Shaping a Minibinder Against a Cyclophilin-Like Fold Protein

The target was a cyclophilin-like fold protein from Enterococcus casseliflavus, possibly a single domain of it.

Target sequence: MVITVGQQDFIAKFYENEASKHLINQMPFTLTMSDLNNNEKYYRFSENLPEMTTERPEIIHEGEIMSWNSHTLVLFYQTFTNPYGGYSRIGVIEDPAGLREAMGEEDVEVVFSLENTRE

Its site combined strand residues, including L36, E40, Y42, R44, W68, T72 and Y87, with loop residues such as N37, P83, Y84 and G85. The binder, 64 residues long, met this surface mainly through its second helix. Every structure and outcome described here was computed rather than measured.

Starting binder sequence: SVDLSGFTLEQVRALMRKARRDMKGYRAEIAKDPNDQFWLKRLSQTEDFEQDLIAAEAENLRQQ

In silico complex, binder last:
Amino acid sequence: MVITVGQQDFIAKFYENEASKHLINQMPFTLTMSDLNNNEKYYRFSENLPEMTTERPEIIHEGEIMSWNSHTLVLFYQTFTNPYGGYSRIGVIEDPAGLREAMGEEDVEVVFSLENTRE
Amino acid sequence: SVDLSGFTLEQVRALMRKARRDMKGYRAEIAKDPNDQFWLKRLSQTEDFEQDLIAAEAENLRQQ
Repeated sequence: MVITVGQQDFIAKFYENEASKHLINQMPFTLTMSDLNNNEKYYRFSENLPEMTTERPEIIHEGEIMSWNSHTLVLFYQTFTNPYGGYSRIGVIEDPAGLREAMGEEDVEVVFSLENTRE
Repeated sequence: SVDLSGFTLEQVRALMRKARRDMKGYRAEIAKDPNDQFWLKRLSQTEDFEQDLIAAEAENLRQQ
């Protein structure tokens, strides 16, 4: 899978689970994602994703992709000590170099697509 | 609760400052929509984390 932020593409791996399959089946799609805590970009869906077991990862790493309580898709662009439960793993950006800079501080449009969208 | 047993006093205090800053942002969003469960849940989780940090700070100070 490819995640495009502005003009920059990032290769991502999505895990095999119901929420990830749901998202893959809708690709390509574009979300306008909002910043939270200078750590992540998030998007709140109007309809729940498929329910999944949640966890509280002790450390979240730059490039991780998660859902929060089945309502919210989250892309992390910082590595930090995480106090929050409610996360489920969706995927990971394999090489997150340049991700923080591409995300910026404002709302950002993020394209989720299958590989080789360049034709 | 979060396991903070391996954190130094400096690390705990840095996390406390960040938690308080984040909660200020959550309270601002709640002021716009007091029934928004997303922000209410984030605030509640961060308040619980702040209590863990306060306890970890006190424990670090006892060990000095």

The first variant swapped F to V at position 38, in the binder's second helix, where the ring lay against the target's Y42, R44, W68 and T72. Predicted binding was far worse than for the starting design, and no reliable placement emerged. Valine was probably too short to span those residues.

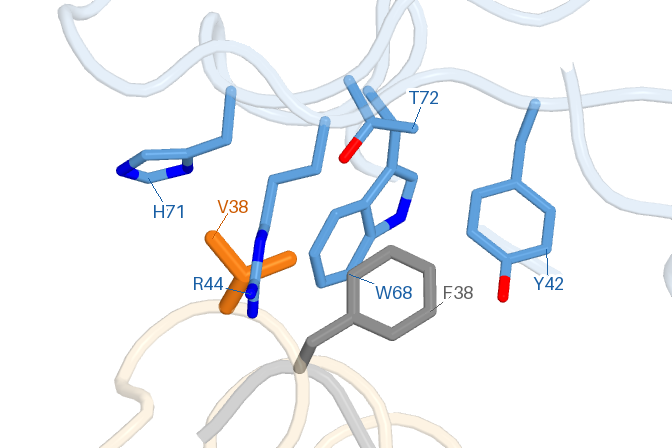
F to V at position 38 near target Y42, R44, W68 and T72, with the old side chain gray, the new one orange and target residues blue. Only one of the repeated predictions is pictured each time, with dashes for its possible hydrogen bonds; the text goes by what most predictions agree on, which may be fewer bonds.

The next variant combined D to Q at position 22, in the first helix, with T to Y at position 46, in the second. The aspartate had touched target N37, and the threonine had hydrogen-bonded to target Y84. Predicted affinity was severely compromised, and the complex became uncertain. Tyrosine may have crowded Y84, though the swaps were not tested separately.

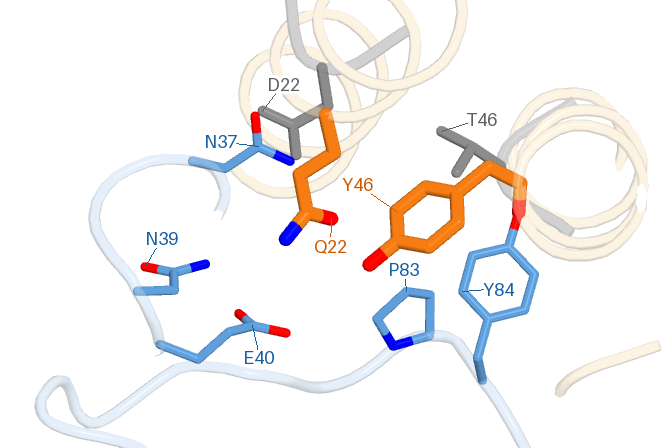
D to Q at position 22 and T to Y at position 46, with target N37, P83 and Y84.

D to A at position 36 altered a binder loop residue that formed a salt bridge with target R44. Computed affinity stood far below that of the best design so far, with no dependable pose. Alanine cannot pair with arginine, so the lost charge was a likely cause.

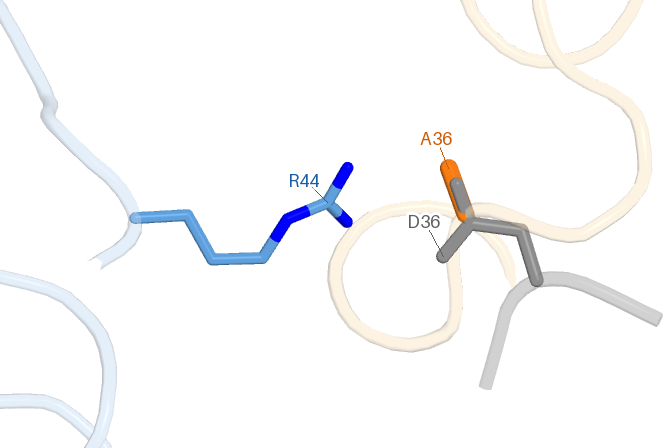
D to A at position 36, with target R44.

F to H at position 38 changed the ring resting on target Y42, R44, W68 and T72. The prediction was a large impairment, leaving the binder's position unresolved. Histidine, though aromatic, is smaller and more polar, and probably made a poor substitute.

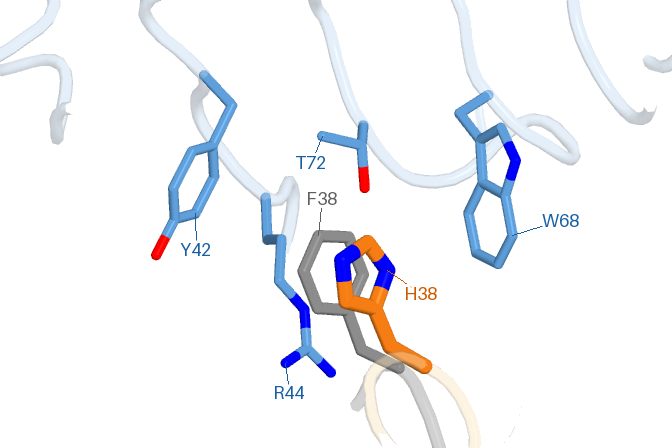
F to H at position 38, with target Y42, R44, W68 and T72.

K to R at position 18, a first-helix residue grazing target N37 and N39, came with F to Y at position 38, the ring beside target W68. Modelled binding deteriorated sharply, and no trustworthy complex formed. The added hydroxyl may have lacked room, but the arginine could also have contributed.

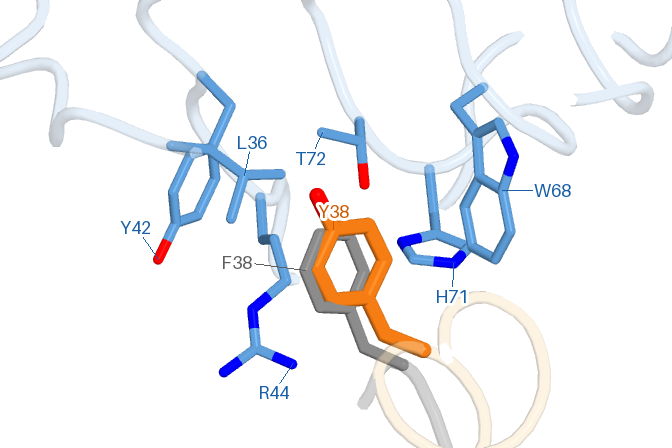
F to Y at position 38, with target L36, Y42, R44, W68 and T72.

Another variant paired D to Q at position 22, beside target N37, with R to Y at position 42. This second-helix arginine had formed a salt bridge with target E40, contacted W68 and Y84, and hydrogen-bonded to Y87. The variant was predicted to perform better than the starting design, and both swaps were carried forward.

Binder Q22 kept its N37 contact and gained a hydrogen bond to target Y84, plausibly through its longer reach. The new tyrosine gave up the salt bridge but retained the other contacts and added target L36, while binder F7 left target T81. Neither swap could be credited alone.

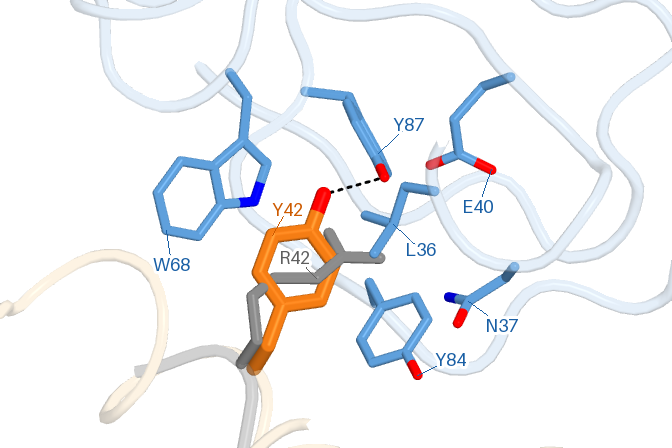
R to Y at position 42, with target L36, E40, W68, Y84 and Y87.

Y to V at position 42 then replaced that tyrosine, which touched target L36, W68, Y84 and Y87. This binder was expected to bind worse than the best design so far. Valine reached only W68, and binder Q22 lost its hydrogen bond to Y84. The position apparently needed length to bridge these residues.

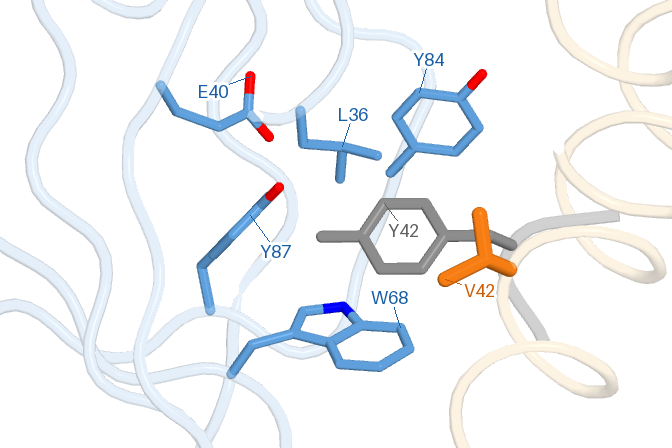
Y to V at position 42, with target L36, W68, Y84 and Y87.

K to R at position 18, now brushing target N39 and F80, was combined with D to T at position 36, the partner of target R44. Predicted affinity was badly compromised, with no credible arrangement of the chains. Losing the salt bridge would fit the earlier alanine result, although the two swaps could not be disentangled.

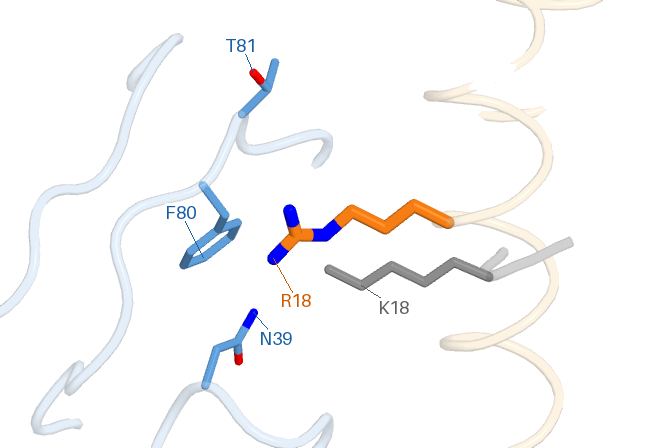
K to R at position 18, with target N39, F80 and T81.

F to W at position 38 enlarged the ring lying on target Y42, R44, W68 and T72. Computed affinity stood below that of the best design so far. Tryptophan kept those contacts and added target L36, so the contacts alone did not explain the decline. The site may have suited phenylalanine's particular shape.

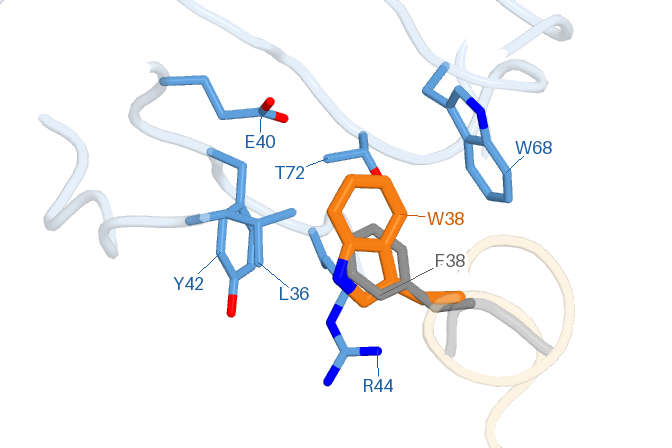
F to W at position 38, with target L36, Y42, R44, W68 and T72.

T to L at position 46 replaced the side chain that hydrogen-bonded to target Y84. The models indicated an improvement, and the swap was kept. Leucine nestled against target P83 and Y84, and covering their rings with a nonpolar group probably outweighed the lost bond.

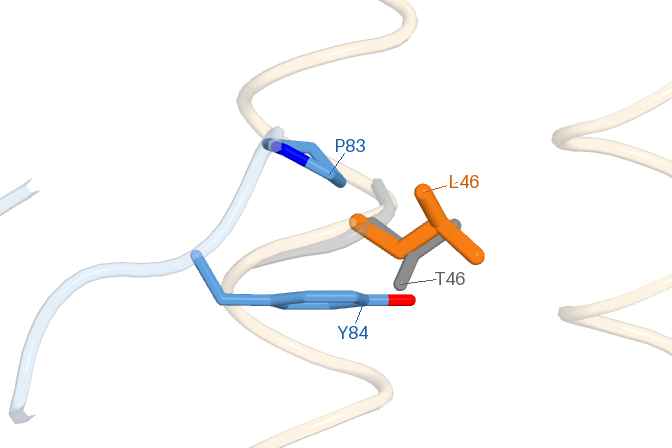
T to L at position 46, with target P83 and Y84.

Q to F at position 45 changed a second-helix residue that touched target Y84 and G85 and hydrogen-bonded to the G85 backbone. Predicted binding improved, and this became the best design so far. Phenylalanine lost the bond but still lay against both residues. Glycine leaves its backbone exposed, which may have offered the flat ring a good resting surface.

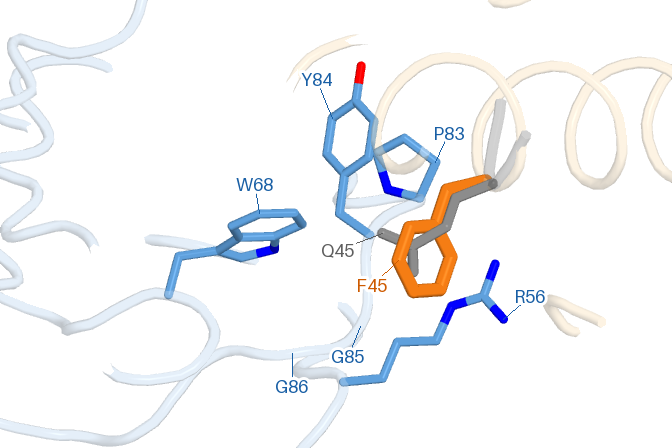
Q to F at position 45, with target W68, Y84 and G85.

Y to R at position 42 restored the original residue where tyrosine had contacted target L36, W68, Y84 and Y87. The variant was predicted to outperform the best design so far and was carried forward.

Arginine made the same contacts, including the hydrogen bond to Y87, without regaining the E40 salt bridge. Binder F45 now also touched target W68, so the flexible arginine may have let its neighbour settle more closely. The earlier paired gain might therefore have owed more to Q22, though the surrounding residues had since changed.

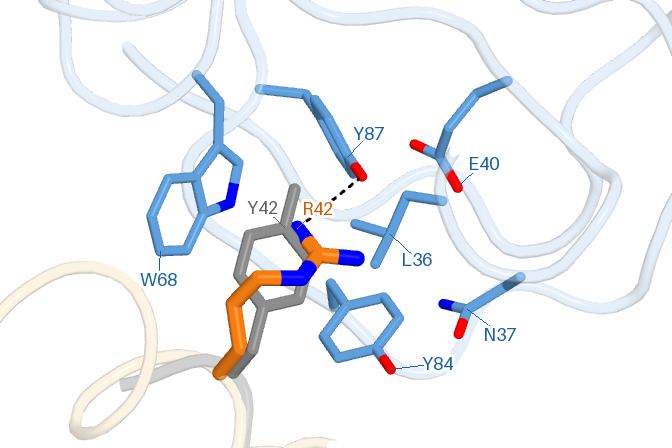
Y to R at position 42, with target L36, E40, W68, Y84 and Y87.

L to F at position 46 put a ring where leucine met target P83 and Y84. The binder was expected to bind far worse and could not be placed with confidence. As the earlier tyrosine had hinted, this spot was probably too tight for an aromatic side chain.

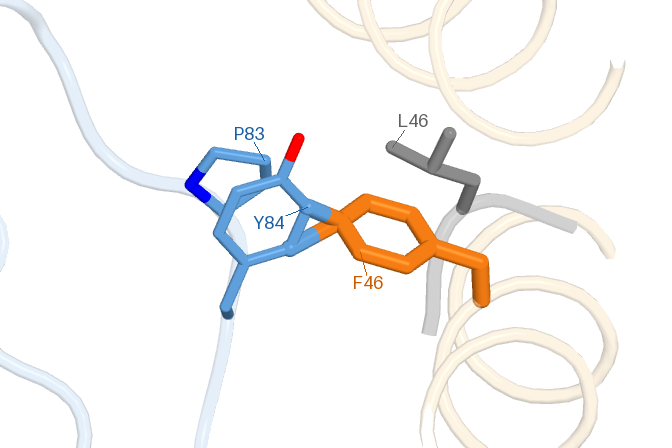
L to F at position 46, with target P83 and Y84.

F to V at position 38 was tried again in the updated binder, whose ring still lay on target Y42, R44, W68 and T72. Predicted affinity was heavily compromised, and the pose was unreliable. Gains elsewhere apparently could not replace this ring.

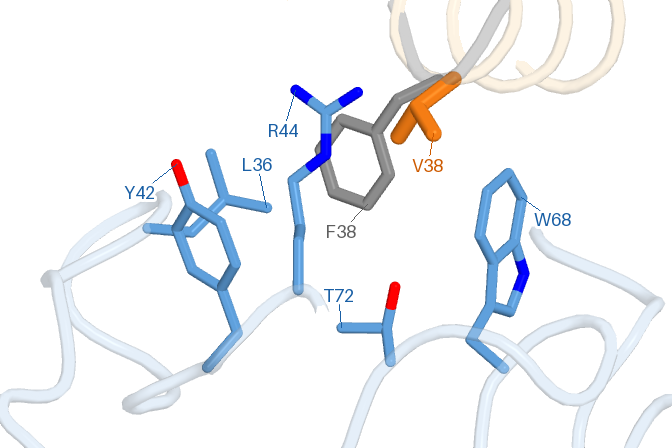
F to V at position 38, laid onto the earlier design's pose, with target Y42, R44, W68 and T72.

R to A at position 42 shortened the side chain contacting target L36, W68, Y84 and Y87. Computed affinity stood far below that of the best design so far, with no settled binding mode. Like valine, alanine presumably lacked both the reach and a polar tip for Y87.

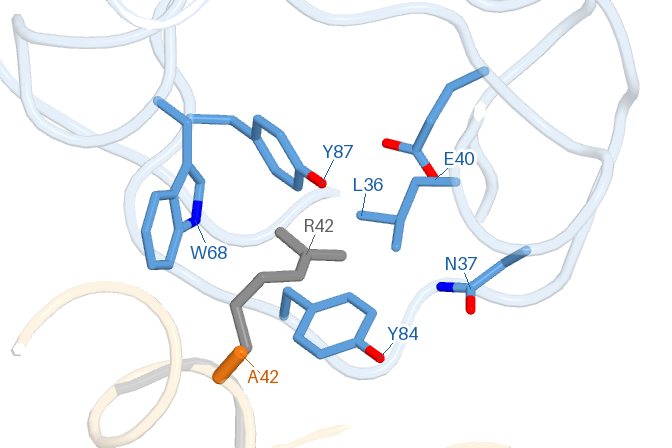
R to A at position 42, laid onto the earlier design's pose, with target L36, W68, Y84 and Y87.

V to H at position 2 altered a loop residue near the binder's amino terminus that only skimmed target R56. Predicted binding was about the same, and valine was retained. Histidine lay against R56 and hydrogen-bonded to it, but such a peripheral bond may gain little over contact with water.

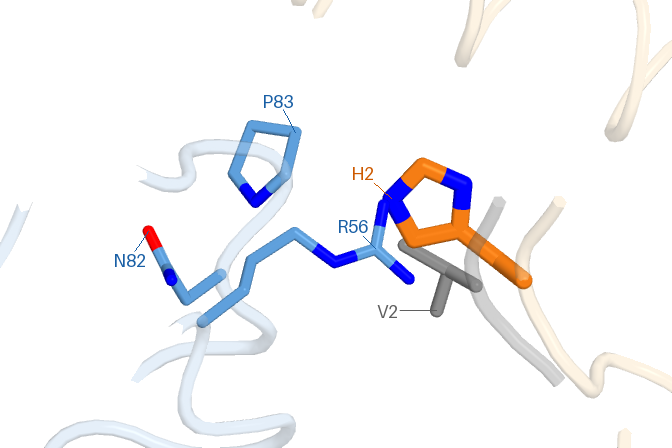
V to H at position 2, with target R56, N82 and P83.

Y to D at position 26 was paired with F to N at position 45. The first-helix tyrosine had hydrogen-bonded to target N37 and Y84 and leaned on the latter, while the phenylalanine had covered target W68, Y84 and G85. Modelled binding deteriorated greatly, and no convincing complex remained. Two small polar residues probably left Y84 poorly covered, though either swap might have dominated.

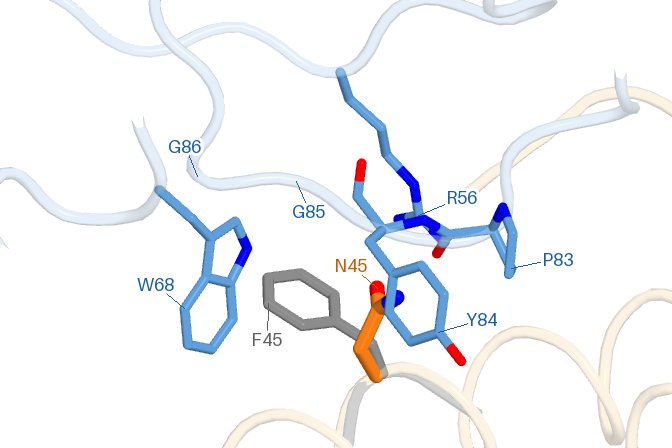
F to N at position 45, laid onto the earlier design's pose, with target W68, Y84 and G85.

The best design overall carried D to Q at position 22, Q to F at position 45 and T to L at position 46, with arginine back at position 42. It was predicted to bind far better than the starting design, through a confidently modelled interface.

Final binder sequence: SVDLSGFTLEQVRALMRKARRQMKGYRAEIAKDPNDQFWLKRLSFLEDFEQDLIAAEAENLRQQ

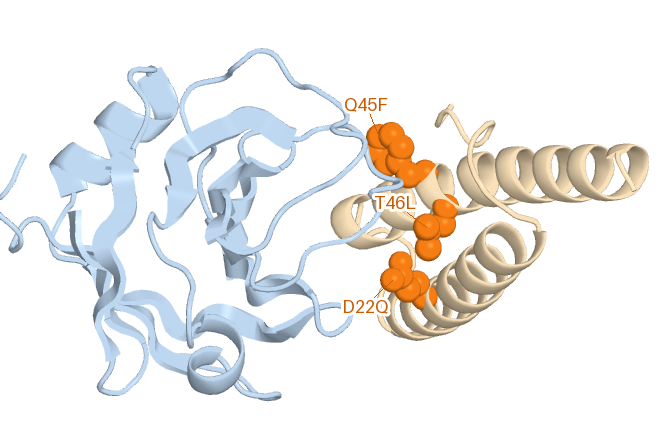
The final complex, with the target pale blue, the binder pale orange and side chains differing from the start as orange spheres.

For this target, the predictions favored a binder with phenylalanine at position 38, against target Y42, R44, W68 and T72, and aspartate at position 36 to pair with R44. Position 42 needed a long side chain able to hydrogen-bond to target Y87, with arginine preferred in the later design. Around target Y84, the models favored phenylalanine at position 45 and leucine at position 46. Binder Q22 and Y26 supplied hydrogen bonds there, although neither was tested alone.

The predictions argued against smaller, larger or more polar replacements at position 38, removing the charge at 36, short side chains at 42 and aromatic rings at 46. An extra hydrogen bond at position 2 brought no clear predicted benefit, whereas well-fitted nonpolar groups at 45 and 46 were worth the hydrogen bonds they replaced.